Reading an antibody interface on a Roadblock/LAMTOR2 domain protein

Let's begin with an aspartate. It sits in a helix on the face our antibody is modelled to cover, and several other acids share that face, with greasy leucines and valines close by. So the site can reward both positive charge and hydrophobic surface, if each is in the right place.

The target is a Roadblock/LAMTOR2 domain-containing protein from Nocardia, and the sequence here may be only one domain of it. The binder is an antibody Fv, a heavy and a light variable domain. Every structure and every binding outcome you'll hear about is a calculation; nothing was measured at the bench.

Target sequence: MVAWRETASDLAQSDLDGLLDEALTVAEQRLTEHGQLVPFGLVVDRKGTTQLITAEAAGATQSLALGTAAIGAMRSRIRAAALVVDVRLPDTGGDGVEVFLEHAEGIALTVLEPYRLEGENLSVSPLEASTAQRRIWR
Starting heavy and light chains: VH: EVQLVESGGGLVKPGGSLKLSCAASGFKFGFRRRSWVRQSPEKRLEWVATILDSLTSEYYPDSVKGRFTISRDNAKNTLYLQMSSLRSDDTAIYYCTRNLSSTTSKIYWGQGTILTVSS VL: DIVVTQSPKFMSTSAGDRVSITCKARQDVYELKNWYQQKPGQSPKLLIYRLTNRHTGVPDRFTGSGSGTDFTLTISSVQSEDVADYFCQQSSRVLGTFGAGTKLELK

Predicted starting complex, target first:
């Protein structure tokens, strides 16, 4: 879909696609079950096992910073990472799940899933993907 | 109640083509992994196609790569498998499956549809 | 594709016996190791997921174990309803791979 698929290895594509799928699954479940999305991370270790990284702190910005630091400390043991946050969408007045994705091979993406939550009824809009700055493998 | 129903199987000559369908109902959010799994007459199980809906990513084993195409119509909640250049060793029961995620193995299977490739 | 080797291919046992089925992946798949049971005319049913977790409704006599590349399904006291085919599976990749299966029969 985007240029990164043309140059990314099969492994990197598998890691990032799987990581995004998992991130959105967890985010959607937290939204429907708890009415809110606490920031979290996911990592794929060097052997391909996905692990959830808890990143809750006093607020969303500190939670993201905590998650980034925790994942950065693991960089030699992992090959891919995701950071997941809830964001406000000023142009629609709605919300979105924002997933930052990075692979050790040098790929970084941001994916946005716009959503509306009315009680337990979650509705989502098409994903919006863009390239992003590396945060973990510099 | 969740349900997966396959259809479209039949008898096809070698070199032929066939399209399978899988109608899904009753699934909650988060069941994004959709796959086709086949079982040969010798009982061997093989994942033959997986689609991750997030970025529309398609995965195939070498045995079918270039001949099989997975697709879906989310408005109809239907999964498809387009098969071409069929060979006798593609003869199998074809199941569709839907998964919650790789970290939990909550998986649903349909009842299967039979493809026979014979001259 | 991660090759998974399953043994034995056939197993004939008596009711009440303890039996084990083993699988070996060619590379480490960690705890992303699953077991399926299949009876004639039915689709495969998940028994064990993520190495040791029993799926809903699976009796306590079924246990999963293993480490690294190796994983084992143990049935502590075989019952007549356990006559089936058993398949191991790795799910560490988007495409999972299955072992070749084990047919369990009673004598």
């Amino acid at each position: 879909m985007v240029a990164w698929r043309e140059t990314a290895s099969d492994l990197a594509q598998s890691d990032l696609d799987g990581l995004l799928d998992e991130a959105l699954t967890v985010a959607e479940q937290r939204l429907t079950e708890h009415g809110q999305l606490v920031p979290f991370g996911l990592v794929v270790d060097r052997k391909g096992t996905t692990q959830l990284i808890t990143a809750e702190a006093a607020g969303a910005t500190q939670s993201l910073a905590l998650g980034t630091a925790a994942i950065g400390a693991m960089r030699s043991r992992i090959r891919a990472a995701a950071l997941v946050v809830d964001v406000r969408l000023p142009d629609t007045g709605g919300d979105g799940v924002e997933v930052f994705l990075e692979h050790a091979e040098g790929i970084a993406l941001t994916v946005l899933e716009p959503y509306r939550l009315e009680g337990e009824n979650l509705s989502v809009s098409p994903l919006e993907a863009s390239t992003a700055q590396r945060r973990i493998w510099r | 109640e969740v349900q997966l129903v396959e259809s479209g199987g039949g008898l096809v000559k070698p070199g032929g083509s066939l399209k399978l369908s899988c109608a899904a109902s009753g699934f909650k959010f988060g069941f994004r992994r959709r796959s086709w799994v086949r079982q040969s007459p010798e009982k061997r199980l093989e994942w033959v196609a997986t689609i991750l809906d997030s970025l529309t990513s398609e995965y195939y084993p070498d045995s079918v790569k270039g001949r099989f195409t997975i697709s879906r119509d989310n408005a109809k909640n239907t999964l498809y498998l387009q098969m071409s250049s069929l060979r006798s060793d593609d003869t199998a029961i074809y199941y569709c499956t839907r998964n919650l995620s790789s970290t939990t193995s909550k998986i649903y299977w349909g009842q299967g549809t039979i493809l026979t490739v014979s001259s | 594709d991660i090759v998974v080797t399953q043994s034995p291919k056939f197993m004939s046992t008596s009711a009440g016996d303890r039996v084990s089925i083993t699988c070996k992946a060619r590379q480490d798949v960690y705890e992303l190791k699953n077991w399926y049971q299949q009876k004639p005319g039915q689709s495969p049913k998940l028994l064990i997921y993520r190495l040791t977790n029993r799926h809903t409704g699976v009796p306590d006599r079924f246990t999963g174990s293993g480490s690294g590349t190796d994983f084992t399904l143990t049935i502590s006291s075989v019952q007549s309803e356990d006559v089936a085919d058993y398949f191991c599976q790795q799910s560490s990749r988007v495409l999972g791979t299955f072992g070749a299966g084990t047919k369990l029969e009673l004598k």

Numbering runs sequentially along each chain. Our aspartate is D21 of the target. In the starting model, heavy R32 and R33 and heavy S54 gather around it, while heavy F29 rests on target L122. Each trial changes the incumbent, meaning the best design so far.

Trial 1 is heavy S57→Y. S57, in CDR-H2, is a small residue that hydrogen-bonds to target R5 and D17. The mutation underperforms the incumbent in silico, so the serine stays. The model can't settle on a trustworthy arrangement for Y57, so there are no new contacts to read. Perhaps the larger side chain is hard to fit where a serine sat.

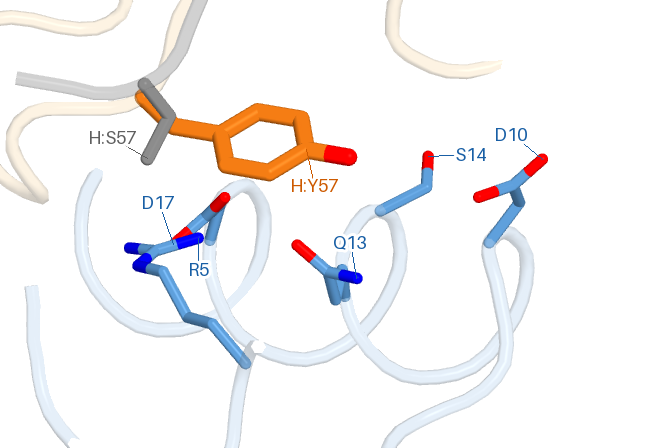
Heavy S57→Y, modelled on the earlier design's pose, with the old side chain in gray, the new one in orange and target residues including R5, S14 and D17 in blue. The close-ups each come from a single predicted structure, whose polar contacts are dashed; the description keeps to bonds found in a majority of the models.

Trial 2 joins two mutations, heavy L100→I + light S92→N. L100, in CDR-H3, only grazes target T25 and Q29, and S92, in CDR-L3, has no lasting contact with the target. The pair is predicted to be damaging, and the incumbent stands. Neither new residue is placed with confidence, so the contacts don't explain the result, and we can't say which mutation is responsible.

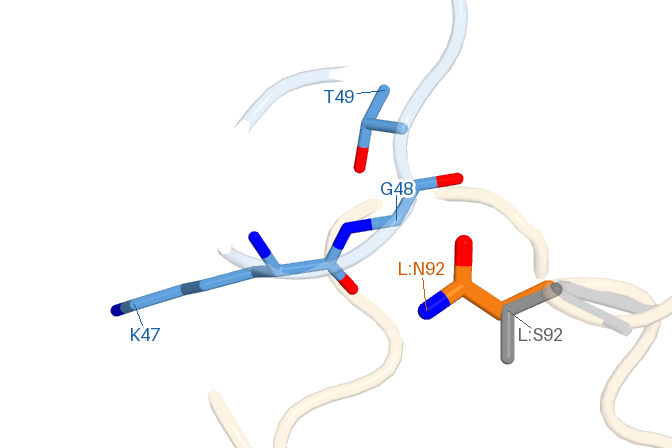
Light S92→N, modelled on the earlier design's pose, near target K47, G48 and T49.

Trial 3 is light L32→N. This CDR-L1 leucine is hydrophobic and makes no steady contact with the target. The mutation outperforms the incumbent in silico by a wide margin, and N32 is carried forward. Its side chain now hydrogen-bonds to the backbone of target T50. The whole pose also shifts: heavy T104 gains a hydrogen bond to Q29, and heavy K106 comes to lie against the same residue. A polar side chain in place of a greasy one plausibly helps here, though the shift may matter as much.

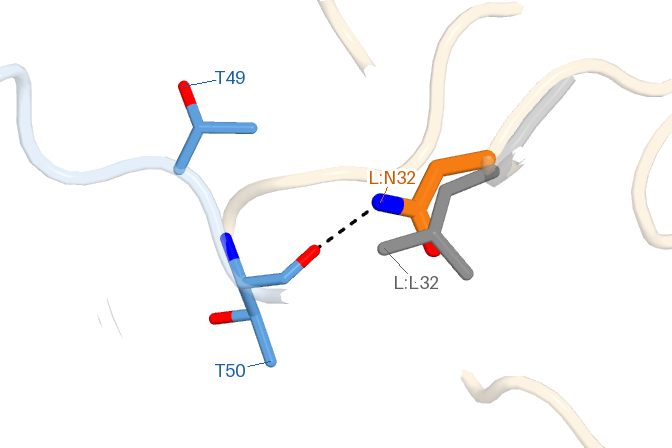
Light L32→N, with the old binder laid onto the new pose, near target T49 and T50.

Trial 4 is heavy R33→K. R33, in CDR-H1, lies against target D21 and forms salt bridges with D21 and E22. Swapping one positive residue for another is predicted to be strongly damaging, and the arginine is kept. No reliable placement emerges for K33. Since the charge is conserved, charge alone can't account for the loss; arginine's larger, flatter head group may be what this spot needs.

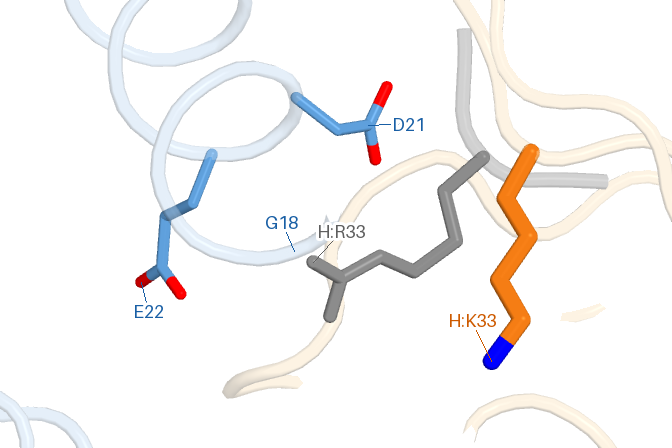
Heavy R33→K beside target G18, D21 and E22.

Trial 5 moves to the light chain with R93→Y. The R93 side chain, in CDR-L3, hydrogen-bonds to the backbone of target K47. The mutation underperforms by a large margin in silico, so R93 remains. Y93 merely brushes S14 and G48, and heavy F29 loses its contact with V124. The likely cost is the hydrogen bond to K47, which the tyrosine does not replace.

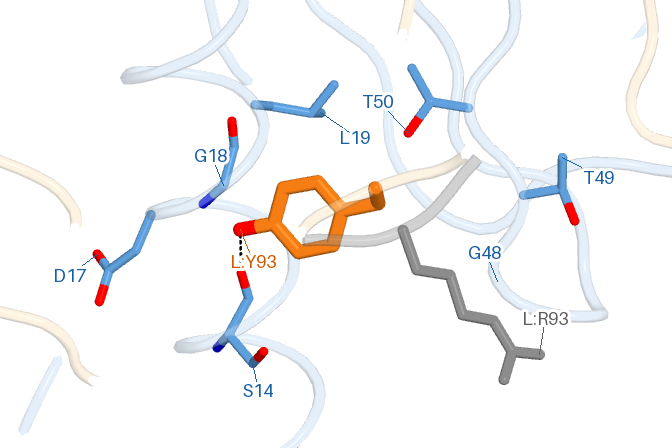
Light R93→Y near target residues including S14, G48, T49 and T50.

Trial 6 combines heavy L55→W + heavy S102→N. L55, in CDR-H2, packs against target D17 and L20; S102, in CDR-H3, hydrogen-bonds to E22. Together they are predicted to be advantageous, and both enter the incumbent. W55 now reaches W4, D17, L20, L101, L109 and V111, while N102 makes only slight contact with E22. The large aromatic surface among hydrophobic neighbours is an appealing explanation, but the two mutations were never separated.

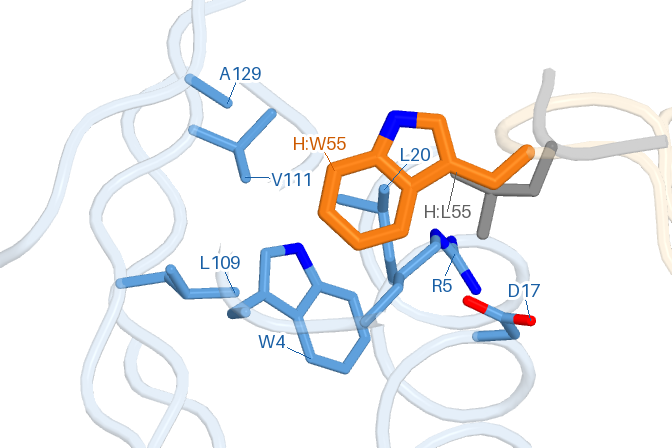
Heavy L55→W among target residues including W4, D17, L20, L109 and V111.

Trial 7 is heavy L52→F. L52 is also in CDR-H2, and packs on target D17 and D21. The mutation is predicted to be strongly damaging, so leucine stays. F52 keeps both contacts and adds G18, yet the pose moves and heavy F29 leaves E28, L122 and S123. Perhaps the bulkier ring pushes the binder out of its preferred placement.

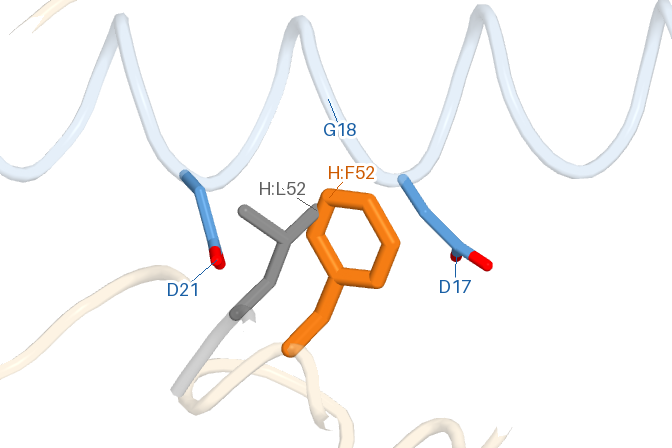
Heavy L52→F against target D17, G18 and D21.

Trial 8 is heavy Y59→G. At this stage Y59, in CDR-H2, touches target S14, D17 and G18 only lightly. Even so, removing its side chain underperforms the incumbent by a wide margin in silico, and the tyrosine is retained. G59 has no steady contact, and two distant ones vanish: heavy K106 with E33, and light R50 with L52. Such light contacts don't fully explain so large a drop; glycine's extra flexibility may contribute.

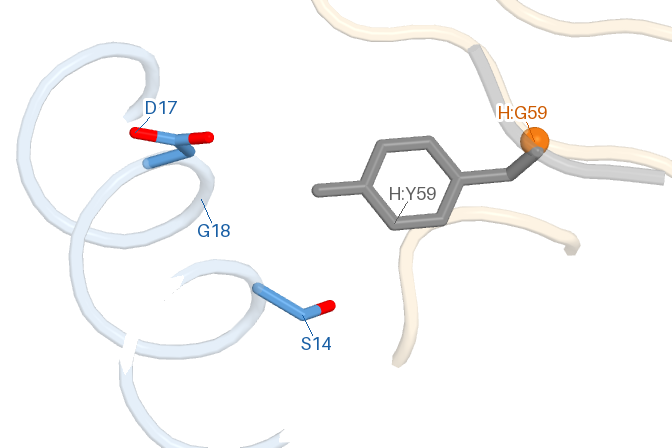
Heavy Y59→G near target S14, D17 and G18.

Trial 9 returns to a familiar position with light S92→P. In the current incumbent S92 packs on target T49, and its backbone hydrogen-bonds with T50. The mutation is predicted to be highly damaging, and the serine stays. P92 has no steady contact, and the pose shifts, taking heavy F29 off E28, L122 and S123. Proline has a more restricted backbone with less capacity for hydrogen bonding, which could well undo the link to T50.

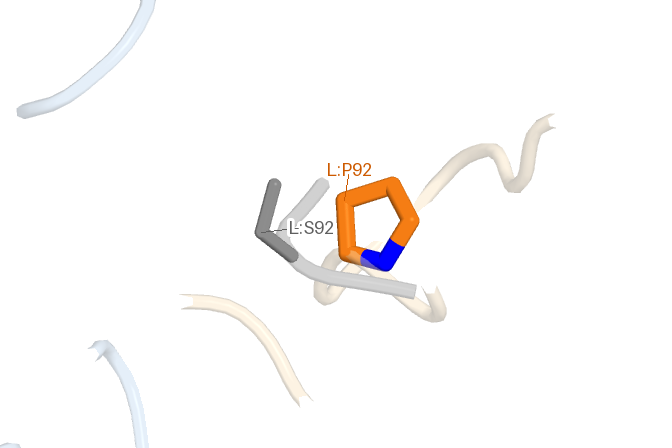
Light S92→P, with the old binder laid onto the new pose and no target residue close enough to be drawn.

Trial 10 is light Y30→M. Y30, in CDR-L1, hydrogen-bonds to target D45 and packs on D45, T49 and Q51. The mutation underperforms in silico, and the incumbent is unchanged. M30 keeps only Q51, while light Q27 loses its hydrogen bond to T49. Methionine is flexible and has no hydroxyl, so it probably can't stand in for tyrosine beside a charged, polar patch.

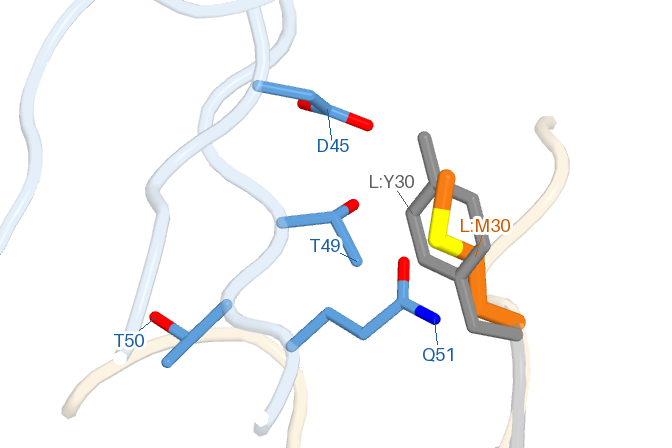
Light Y30→M near target D45, T49, T50 and Q51.

Trial 11 joins heavy L52→F + heavy T104→I. L52 packs on target D17 and D21, as before, and T104, in CDR-H3, hydrogen-bonds to Q29. The combination is predicted to be strongly damaging, so neither mutation is kept. F52 again touches D17, G18 and D21, the pose shifts, and I104 finds no steady contact. Isoleucine can't make the threonine's side-chain hydrogen bond, but L52→F fares badly by itself, so the share due to T104→I is unknown.

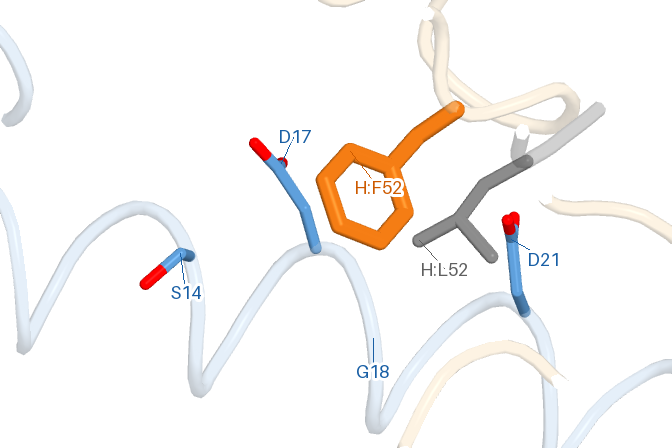
Heavy L52→F, from the paired trial, near target S14, D17, G18 and D21.

Trial 12 is heavy R32→L. R32, in CDR-H1, packs on target D21 and L24 and forms salt bridges with E28 and E113. The mutation underperforms the incumbent by a large margin in silico, and R32 stays. The model gives no dependable position for L32. The simplest inference is that leucine, having no charge, leaves two acids without their partner.

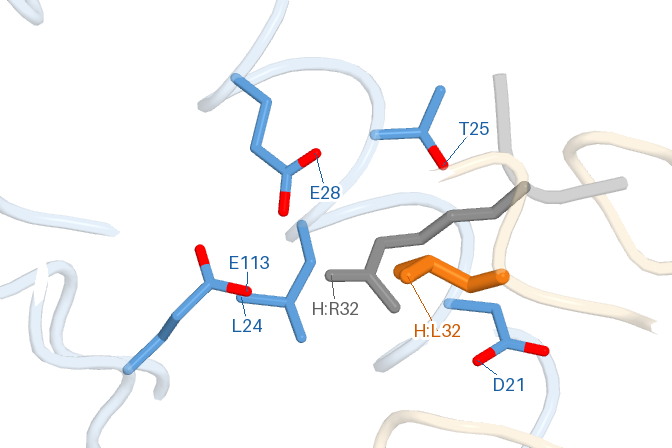
Heavy R32→L near target D21, L24, T25, E28 and E113.

Trial 13 is heavy F29→Y, which adds a single hydroxyl. F29, in CDR-H1, packs on target E28, L122, S123 and V124. The mutation is predicted to be damaging, and phenylalanine is kept. Y29 only skims E28 and L122, and backbone hydrogen bonds from heavy G30, D53 and S54 disappear. The added polar group may sit poorly against this partly hydrophobic patch.

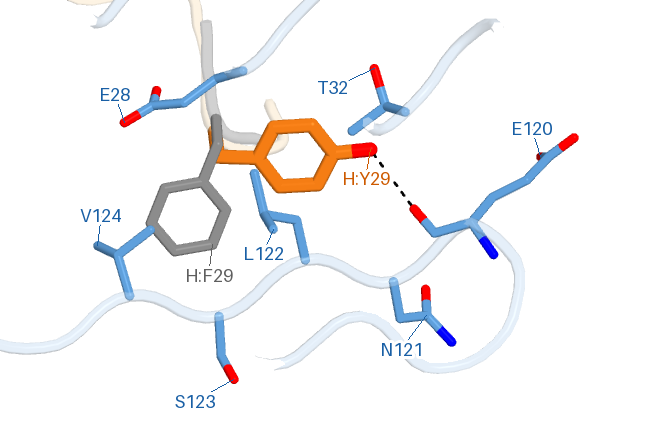
Heavy F29→Y near target residues including E28, L122, S123 and V124.

Trial 14 is heavy T104→H. T104 hydrogen-bonds to target Q29. The mutation underperforms by a wide margin in silico, and the threonine remains. H104 makes only passing contact with E22, and the R33 side chain loses its hydrogen bond to the backbone of G18. Histidine's larger ring may not fit where threonine does.

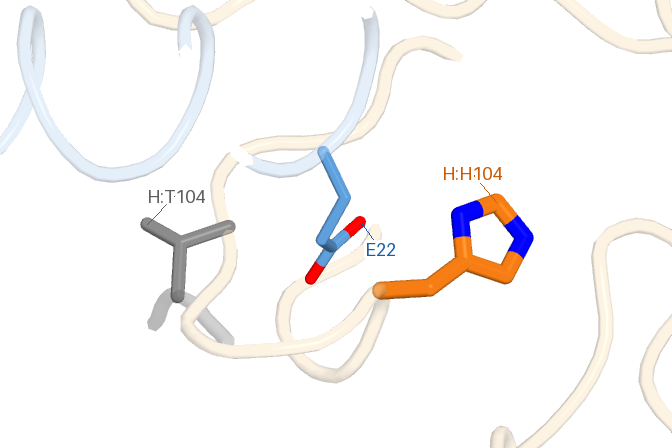
Heavy T104→H, with the old binder laid onto the new pose, near target E22.

So the overall best is the design from trial 6, carrying light L32→N with heavy L55→W and S102→N. It is predicted to outperform the starting design by a wide margin.

Final heavy and light chains: VH: EVQLVESGGGLVKPGGSLKLSCAASGFKFGFRRRSWVRQSPEKRLEWVATILDSWTSEYYPDSVKGRFTISRDNAKNTLYLQMSSLRSDDTAIYYCTRNLSNTTSKIYWGQGTILTVSS VL: DIVVTQSPKFMSTSAGDRVSITCKARQDVYENKNWYQQKPGQSPKLLIYRLTNRHTGVPDRFTGSGSGTDFTLTISSVQSEDVADYFCQQSSRVLGTFGAGTKLELK

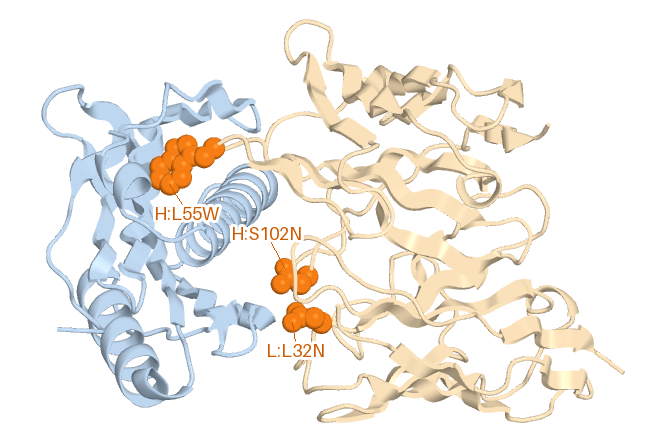
The whole final complex, with the target in pale blue, the binder in pale orange and the side chains that differ from the start as orange spheres.

What does this target want from a binder? The predictions favor arginines at heavy 32 and 33, facing D21, E22, E28 and E113; leucine at 32 and even lysine at 33 fare much worse. They favor a broad aromatic at heavy 55, over W4, L20, L101, L109 and V111, though that evidence comes paired with S102→N. Heavy 29 does best as plain phenylalanine, heavy 52 as leucine rather than a bulkier ring, and heavy 59 as tyrosine rather than glycine. Small polar residues suit heavy 57 and 104, near D17 and Q29.

On the light chain, the predictions favor asparagine at 32 for the T50 backbone, tyrosine at 30 by D45, arginine at 93 for the K47 backbone, and serine at 92, where proline is best avoided. The broader caution is that a mutation can keep its own contacts and still be predicted to fail, because the rest of the binder moves.